# Tuning a nanobody against a DUF971 domain-containing protein

Target, a DUF971 domain-containing protein from a Planctomycetaceae bacterium: MQSPSNIKVHKQQRVLELIWSPDDISQLPFQYVRQHCRCAVCVDEFTGKQLLDPLTIPADLDLVDVALAGNYAMKFRWSDGHDSGLFTWDHLRQISQNSDHK

Starting nanobody, numbered sequentially rather than by an antibody scheme: QVQLQESGGGLVQAGGSLRLSCAASGTVSGIHYMGWYRQAPGKERELVAGIYSGGSIEYADSVKGRFTISRDNAKNTVYLQMNSLKPEDTAVYYCAVELRDEDSDYWYGLYWGQGTQVTVSS

Co-folded model of the target and the binder:
């Protein structure tokens, strides 16, 4: 499992930038990342059903803190108070690829 | 952009010592953390040692007492002194730098070096 070579958080644009290689860069809006949280508050741990209603995510959501969880994940703290989700590098990769299908 | 240059890896016999260096250059304002991770073949990259801008230091349990992290803030360089090396210390060692700068458009950045090989023979 490969981490990005760089991670940048764009304050004014509200974008998480993941640089996987010079030619492979993902720019994920904060709302998009937030709606893909897989913690037990956001996703039922037994059924996999999304418990988070995406319509409740503020349009002006900010990312107020980030931390590494070991070498395999990021933990994000959001301006809506949510901070319980871990985003593994594989998870971030998957949601980056989904946004690229458009 | 930030560039990280690791050096000091190599081949050493068990019980020997190596000193790793990582110099950060480019747009390096707001360094919050500099540290070392390692990855052996087929294993996850793991923390070895890190130092925070406030002076707090962390070590993995497996290296406490044998490895010492230090930094030169004027050169934006972190060092890892590795003593009493064991074959299980064999890995690629990666420098990591975390920037936090509230006045920048990029208030957070995380950067990894390209890695330096450390091989400890028995």
């Amino acid at each position: 499992m490969q981490s990005p070579s760089n991670i940048k958080v764009h304050k004014q644009q509200r974008v998480l930038e993941l640089i996987w290689s010079p030619d492979d860069i993902s720019q994920l809006p904060f709302q998009y990342v937030r709606q893909h949280c897989r913690c037990a508050v956001c996703v039922d741990e037994f059924t996999g059903k999304q418990l988070l209603d995406p319509l409740t995510i503020p349009a002006d959501l900010d990312l107020v803190d980030v931390a590494l969880a070991g070498n395999y994940a990021m933990k994000f703290r959001w301006s809506d108070g949510h901070d319980s989700g871990l985003f593994t590098w594989d998870h971030l990769r998957q949601i980056s690829q989904n946004s690229d299908h458009k | 952009q930030v560039q990280l240059q690791e050096s000091g890896g190599g081949l050493v016999q068990a019980g020997g010592s190596l000193r790793l260096s990582c110099a950060a250059s480019g747009t390096v304002s707001g360094i919050h953390y500099m540290g070392w991770y390692r990855q052996a073949p087929g294993k996850e990259r793991e923390l070895v040692a890190g130092i925070y801008s406030g002076g707090s230091i962390e070590y993995a349990d497996s290296v406490k007492g044998r490895f010492t992290i230090s930094r030169d803030n004027a050169k934006n360089t972190v060092y890892l002194q590795m003593n009493s090396l064991k074959p299980e210390d064999t890995a690629v060692y990666y420098c990591a730098v975390e920037l936090r700068d509230e006045d920048s458009d990029y208030w957070y950045g995380l950067y990894w070096g390209q890695g330096t090989q450390v091989t400890v023979s028995s």

The site comprises the target's strand from Ser5 to His10, the loop following it, and the stretch around Val64 to Leu68. The nanobody's CDR3 lies along that first strand, pairing backbone to backbone through Trp107, Tyr108 and Leu110, followed by framework Trp112. All structures and outcomes here are model predictions, and none comes from an experiment.

Each change is made in the nanobody and judged against the parent sequence, meaning the best design so far.

## Round 1

Gly30Ser + Glu102Asp + Gly109Pro. Gly30 in CDR1 has no lasting target contact. In CDR3, Glu102 forms a backbone hydrogen bond to target Lys11, and Gly109 grazes target Ile7.

The variant underperforms in silico, and the model cannot place it reliably. Proline lacks a backbone NH and fits poorly within paired strands, making it a plausible but unproven culprit.

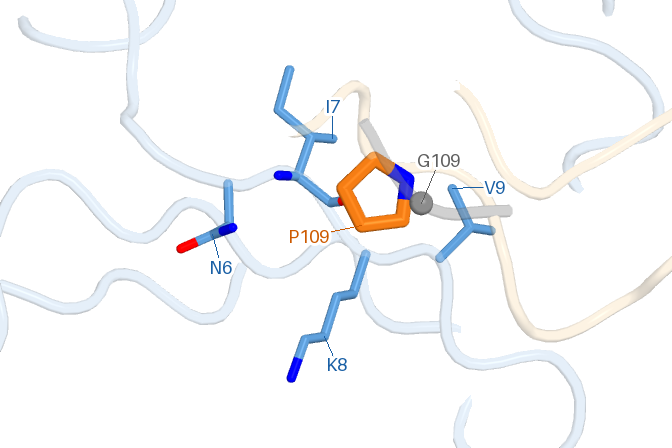
Gly109Pro, laid onto the parent's pose near target Asn6 to Val9, with the old residue gray, the new one orange and the target blue. These views use one predicted model apiece and draw its polar contacts as dashes; the text counts only contacts that most of the models share.

## Round 2

Tyr106Val + Leu110Val. Tyr106 rests against target Lys8 and His10, while Leu110 pairs with the backbone of target Ile7 and touches Ile7 and Leu68.

This comes out far ahead in the prediction and becomes the parent sequence. Both valines keep their predecessors' contacts. Binder Asp105 now touches target Gln12 and hydrogen bonds to its backbone, while Trp107 leaves target Val64. Beta-branched residues favor extended backbones, so the pair may steady the CDR3 strand, though neither can be credited alone.

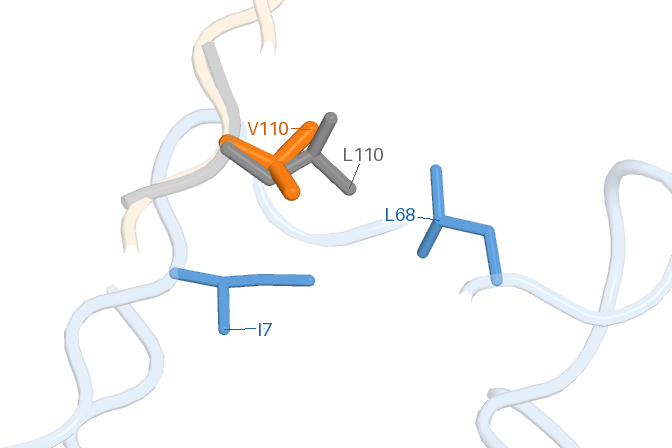
Leu110Val beside target Ile7 and Leu68.

## Round 3

Glu58Lys + Val106Tyr. Glu58 in CDR2 makes no consistent target contact, and Val106 lies against target Lys8 and His10.

The result is far inferior by the score, with no dependable binding geometry. That fits a preference for valine at 106, but the starting design docked with tyrosine there, so the charge reversal at 58 may also matter.

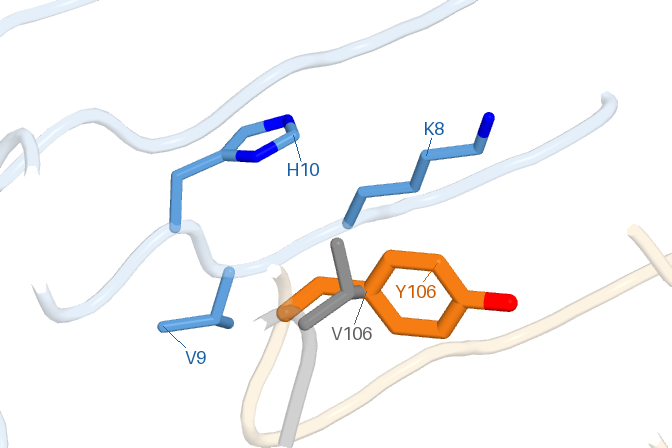
Val106Tyr near target Lys8, Val9 and His10.

## Round 4

Arg100Lys + Trp107Tyr. In CDR3, Arg100 forms a salt bridge with target Asp65 and hydrogen bonds to the Val66 backbone. Trp107 pairs with target Val9 and spreads across Val9, Lys11, Leu63, Asp65 and Val66.

The modelled interaction gets weaker. Lysine keeps both of arginine's interactions, and tyrosine keeps the backbone pairing, but its ring rests only on target Lys11. Binder Val106 also loses target His10, while Glu98 gains target Leu68. The smaller ring's reduced coverage is the likelier cost.

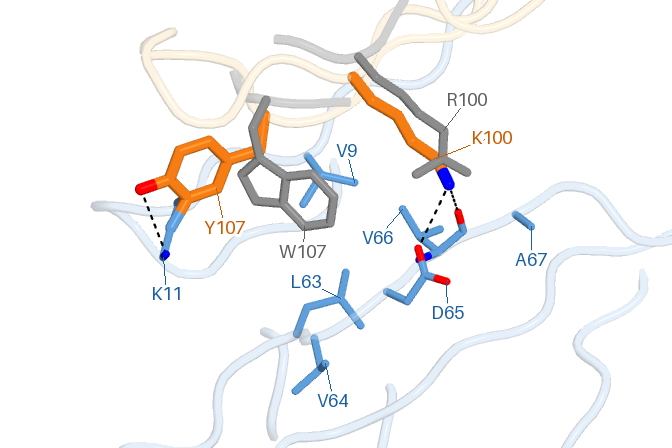
Trp107Tyr + Arg100Lys with target Val9, Lys11 and Leu63 to Ala67.

## Round 5

Trp107Phe + Gly109Asn. Trp107 bridges target Val9 and the Leu63 to Val66 stretch, whereas Gly109 only brushes target Ile7 and Lys8.

This pair underperforms badly in silico. Phenylalanine retains target Val9, Lys11 and Leu63 but misses Asp65 and Val66. Asn109 meets target Lys8 and hydrogen bonds to Asn6, as does Val110's backbone. However, Val110 loses target Leu68 and Tyr111 loses target Lys8. The added polar bonds apparently cannot repay the lost packing.

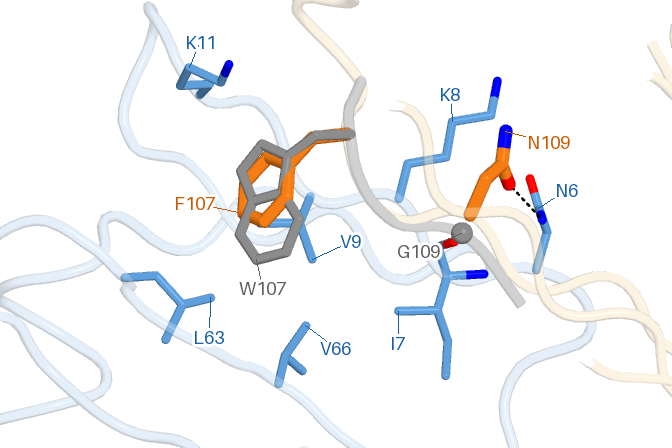
Trp107Phe + Gly109Asn with target Asn6 to Val9, Lys11, Leu63 and Val66.

## Round 6

Arg100Leu + Tyr111Phe. Arg100 holds target Asp65 and the Val66 backbone, and Tyr111, late in CDR3, leans on target Asn6 and Lys8.

The variant comes out behind in the prediction. Phenylalanine preserves tyrosine's contacts, but leucine disengages, and binder Asp105 releases target Lys11 and Gln12. Losing the positive charge opposite Asp65 seems the main problem.

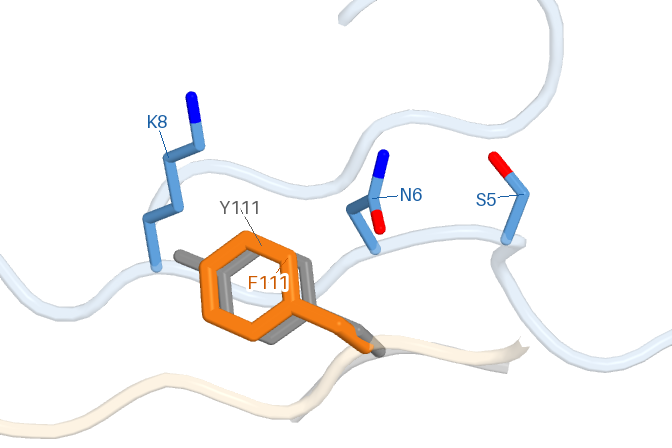
Tyr111Phe beside target Ser5, Asn6 and Lys8.

## Round 7

Gly54Asp + Asp103Ser + Gly109Ala. Neither Gly54 in CDR2 nor Asp103 in CDR3 holds onto the target, and Gly109 skims target Ile7 and Lys8.

The trio is superior by the score, so all of it carries forward. Ala109 settles against target Lys8, and Trp107 regains target Val64. A methyl group may add packing and limit flexibility without crowding the strand. Asp54 and Ser103 remain unengaged, though indirect contributions are possible.

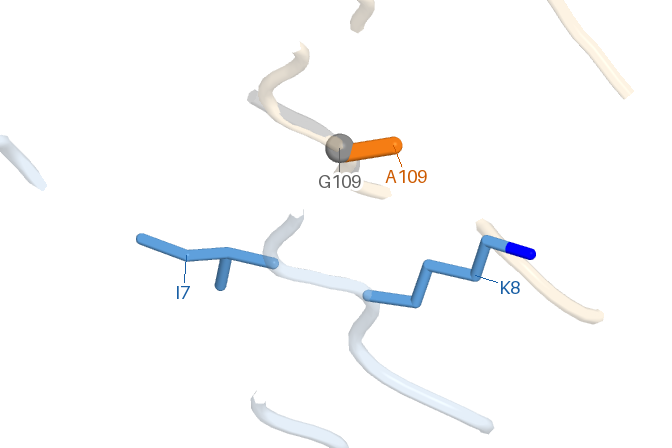
Gly109Ala next to target Ile7 and Lys8.

## Round 8

Tyr108Gln + Tyr111His. Tyr108, in the middle of the CDR3 strand, pairs with target Val9 and covers Val9 and Val66. Tyr111 contacts target Asn6 and Lys8.

The modelled interaction gets much weaker. Gln108 abandons both target valines and the backbone pairing for Lys8, while His111 touches and hydrogen bonds to target Asn6. Other contacts shift too: Ala109 pairs with target Ile7, and Trp107 loses target Leu63. Removing the ring from a hydrophobic patch probably unsettles the strand.

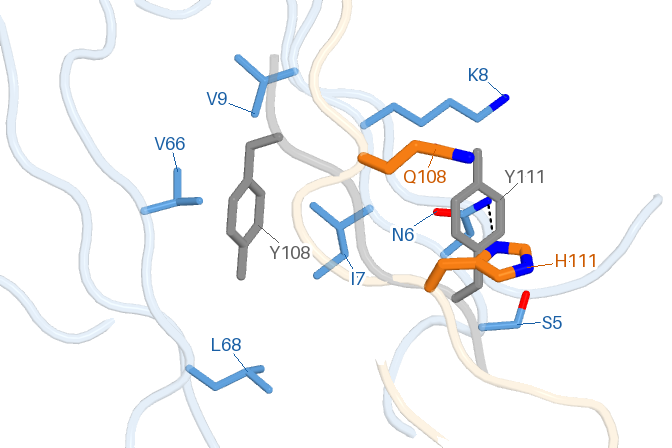
Tyr108Gln + Tyr111His with target Ser5 to Val9, Val66 and Leu68.

## Round 9

Arg100Met + Asp105Gln + Trp107Leu. Arg100 supplies the salt bridge to target Asp65, Asp105 in CDR3 grips target Lys11 and Gln12, and Trp107 covers the surface around target Val9 and Val66.

The design falls far behind in the prediction, and its placement is uncertain. Removing the charge and the large ring together could explain this, but the individual effects cannot be separated.

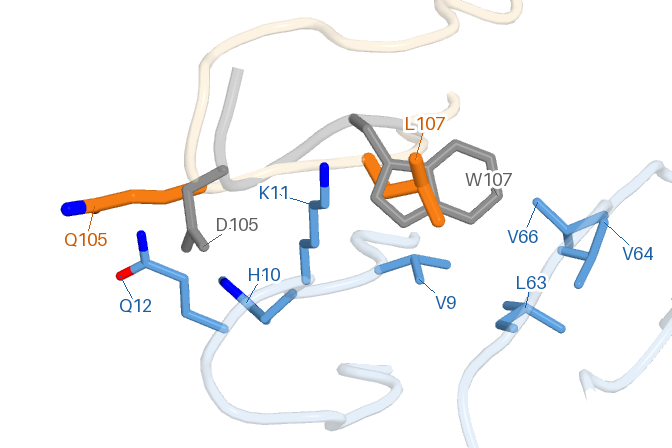
Trp107Leu + Asp105Gln near target Val9 to Gln12, Leu63, Val64 and Val66.

## Round 10

Trp107Tyr + Val110Ile. Trp107 touches target Val9, Lys11 and Leu63 through Val66, and Val110 sits against target Ile7 and Leu68.

The variant is inferior by the score. Isoleucine reproduces valine's contacts. Tyrosine stays paired with target Val9, touches Val9 through Lys11 and hydrogen bonds to the Leu63 backbone, but gives up the packing along Leu63 to Val66. As in round 4, tryptophan's breadth appears hard to replace.

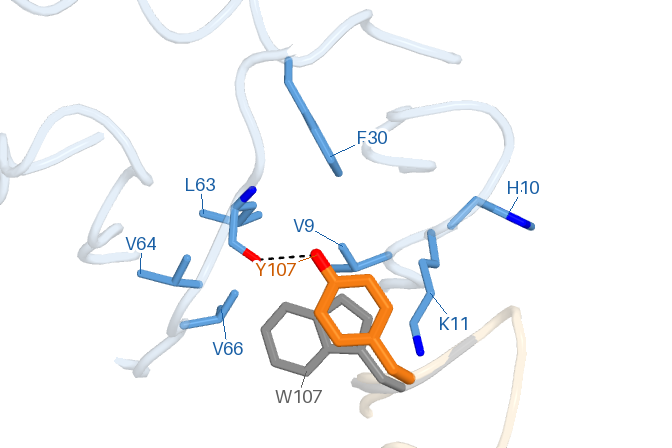
Trp107Tyr among target Val9 to Lys11, Phe30, Leu63, Val64 and Val66.

## Round 11

Asp105Ser + Val106Pro + Tyr111Thr. Asp105 hydrogen bonds to the backbone of target Lys11 and Gln12, Val106 meets target Lys8 and His10, and Tyr111 meets target Asn6 and Lys8.

This underperforms by a wide margin in silico and yields no trustworthy docked structure. Proline may distort the start of the paired strand just as the neighboring aspartate is removed, though that is conjecture.

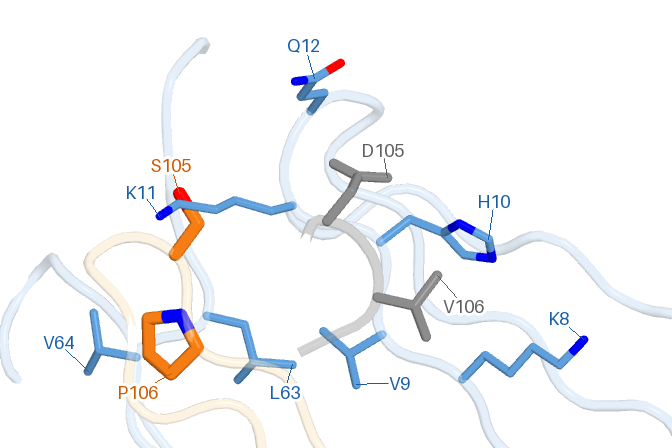
Val106Pro + Asp105Ser, laid onto the parent's pose near target Lys8 to Gln12, Leu63 and Val64.

## Round 12

Val106Tyr + Ala109Leu + Val110Leu. These compact CDR3 residues face target Lys8 and His10, Lys8, and Ile7 and Leu68, respectively.

The modelled interaction weakens sharply. Tyr106 keeps only target His10. Leu109 pairs with target Ile7 and touches Ile7, Val9 and Val66 instead of Lys8, while Leu110 adds target Asn6 to its contacts. Binder Asp105 loses target Gln12, and Trp107 loses target Leu63. The extra bulk seems to push the strand into a less favorable arrangement.

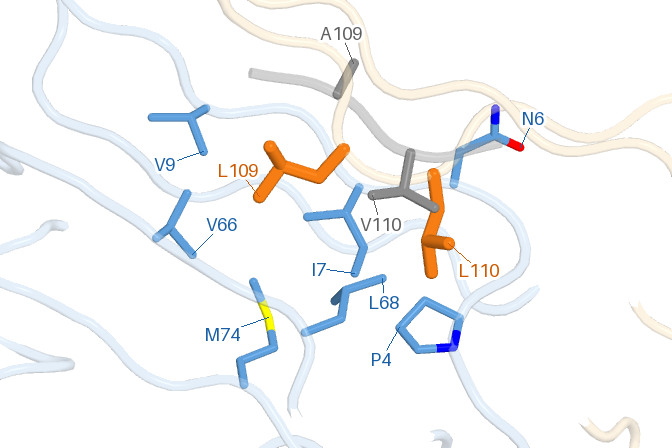
Val110Leu + Ala109Leu with target Pro4, Asn6, Ile7, Val9, Val66, Leu68 and Met74.

## Round 13

His32Tyr + Tyr111Ser. His32 in CDR1 has no persistent target contact, and Tyr111 lays its ring against target Asn6 and Lys8.

The pair outperforms the parent sequence in silico and replaces it. Ser111 hydrogen bonds to target Asn6, although Trp107's contact with target Val64 and Ala109's with target Lys8 fade. A small hydroxyl may suit this polar spot, but Tyr32, still unengaged, could help indirectly. Histidine also bonded to Asn6 in round 8, so that bond is no guarantee.

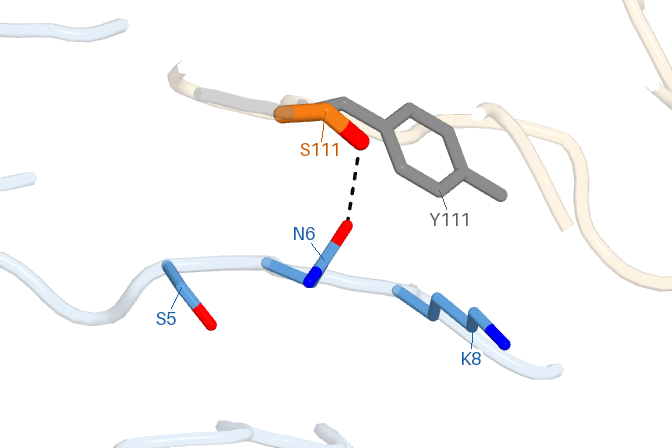
Tyr111Ser beside target Ser5, Asn6 and Lys8.

## Round 14

Arg100Ile + Val110Thr. Arg100 engages target Asp65 and Val66, while Val110 covers hydrophobic target Ile7 and Leu68.

The prediction puts this far behind. Ile100 finds no stable partner. Thr110 keeps the strand pairing and adds a hydrogen bond to the target Ile7 backbone, but loses valine's packing. New contacts from Glu98 to target Leu68 and Trp107 to target Val64 do not compensate. Each site probably gets mismatched chemistry: a hydrocarbon facing a charge, and a hydroxyl facing hydrocarbons.

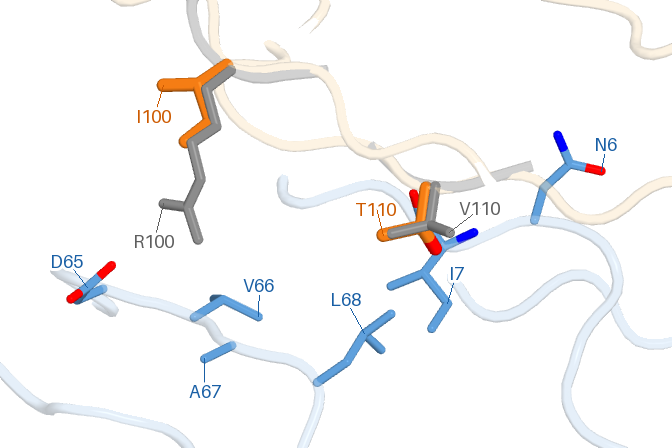
Val110Thr + Arg100Ile with target Asn6, Ile7 and Asp65 to Leu68.

## Round 15

Val106Tyr + Ala109Pro. Val106 contacts target Lys8 and His10, and Ala109 now sits only lightly against target Ile7 and Lys8.

By the score this is greatly inferior, and the model settles on no convincing complex. Proline at 109 also accompanied an uncertain placement in round 1, which suggests backbone disruption, although losing Val106 may add to it.

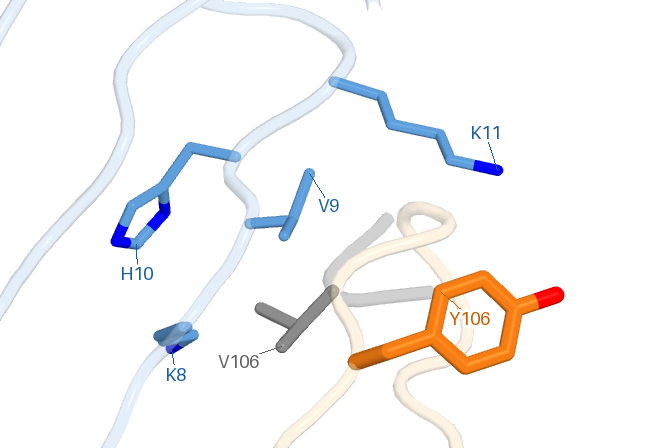
Val106Tyr near target Lys8 to Lys11.

## Round 16

Asp105Pro + Val106Thr + Tyr108Lys. Asp105 holds target Lys11 and Gln12, Val106 touches target Lys8 and His10, and Tyr108 covers target Val9 and Val66.

The variant heavily underperforms in silico, with its position on the target unresolved. Proline cannot donate a backbone hydrogen bond, and lysine would bring a charge to a hydrophobic patch. Either could be responsible, and threonine's effect is unknown.

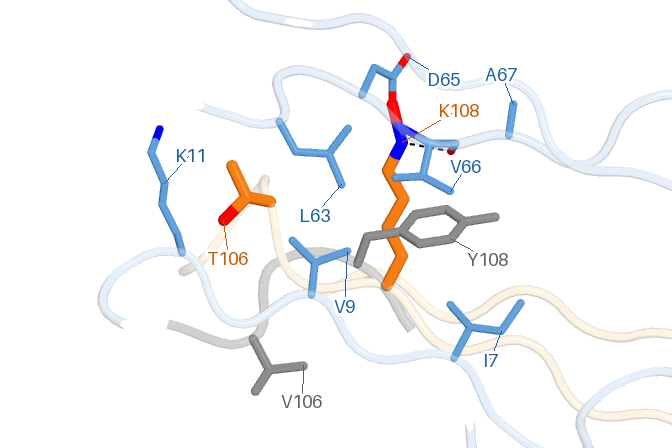
Tyr108Lys + Val106Thr near target Ile7, Val9, Lys11, Leu63 and Asp65 to Ala67.

## Round 17

Glu98Thr + Arg100Gln. Glu98 in CDR3 just reaches target Leu68, and Arg100 bonds to target Asp65 and the Val66 backbone.

The modelled interaction becomes far weaker. Neither new residue stays in contact. Binder Gln1 loses its hydrogen bond to target Lys8, while Glu102 gains one to target Lys11. Polarity without charge appears insufficient at 100, though the change at 98 may share the blame.

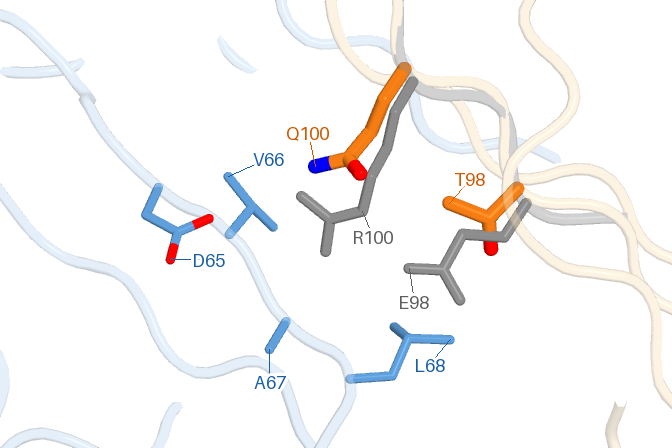
Arg100Gln + Glu98Thr near target Asp65 to Leu68.

## The best design and what the target wants

The round 13 design is the best overall, far ahead of the start in the prediction and with a confidently modelled interface. It carries His32Tyr + Gly54Asp + Asp103Ser + Tyr106Val + Gly109Ala + Leu110Val + Tyr111Ser.

Final nanobody: QVQLQESGGGLVQAGGSLRLSCAASGTVSGIYYMGWYRQAPGKERELVAGIYSDGSIEYADSVKGRFTISRDNAKNTVYLQMNSLKPEDTAVYYCAVELRDESSDVWYAVSWGQGTQVTVSS

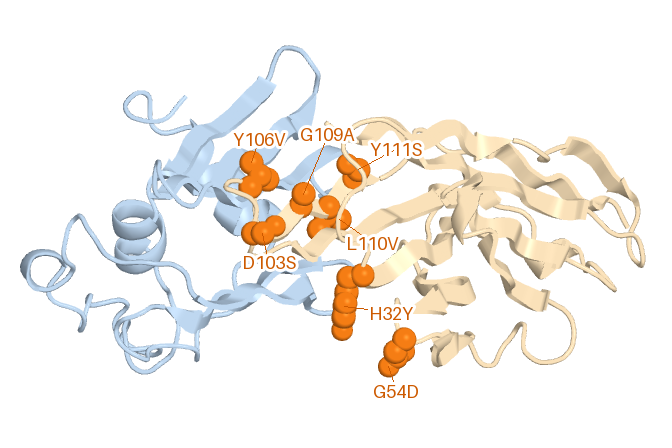
The final complex, with the target pale blue, the nanobody pale orange and side chains that differ from the start as orange spheres.

The predictions favor an extended binder strand that pairs with target Val9, Ile7 and Ser5 through positions 107, 108, 110 and 112. Keep tryptophan at 107 to span target Val9, Lys11, Leu63, Asp65 and Val66, and tyrosine at 108 to cover the target valines. Framework Trp112 covers target Ser3 to Ser5, Ile7 and Trp89, though it was never varied.

Around those rings, the model prefers compact residues: valine at 106 against target Lys8 and His10, alanine at 109, hydrophobic valine at 110 against target Ile7 and Leu68, and serine at 111 facing target Asn6. Position 100 needs a positive charge for target Asp65, with arginine the best supported, and Asp105 holds the target's Lys11 and Gln12 loop.

Since changes always came in groups, these preferences are inferences. The predictions argue against proline in or beside the paired strand, bulk at 109, smaller side chains at 107, a neutral residue at 100, and trading hydrophobic coverage at 108 or 110 for polar groups.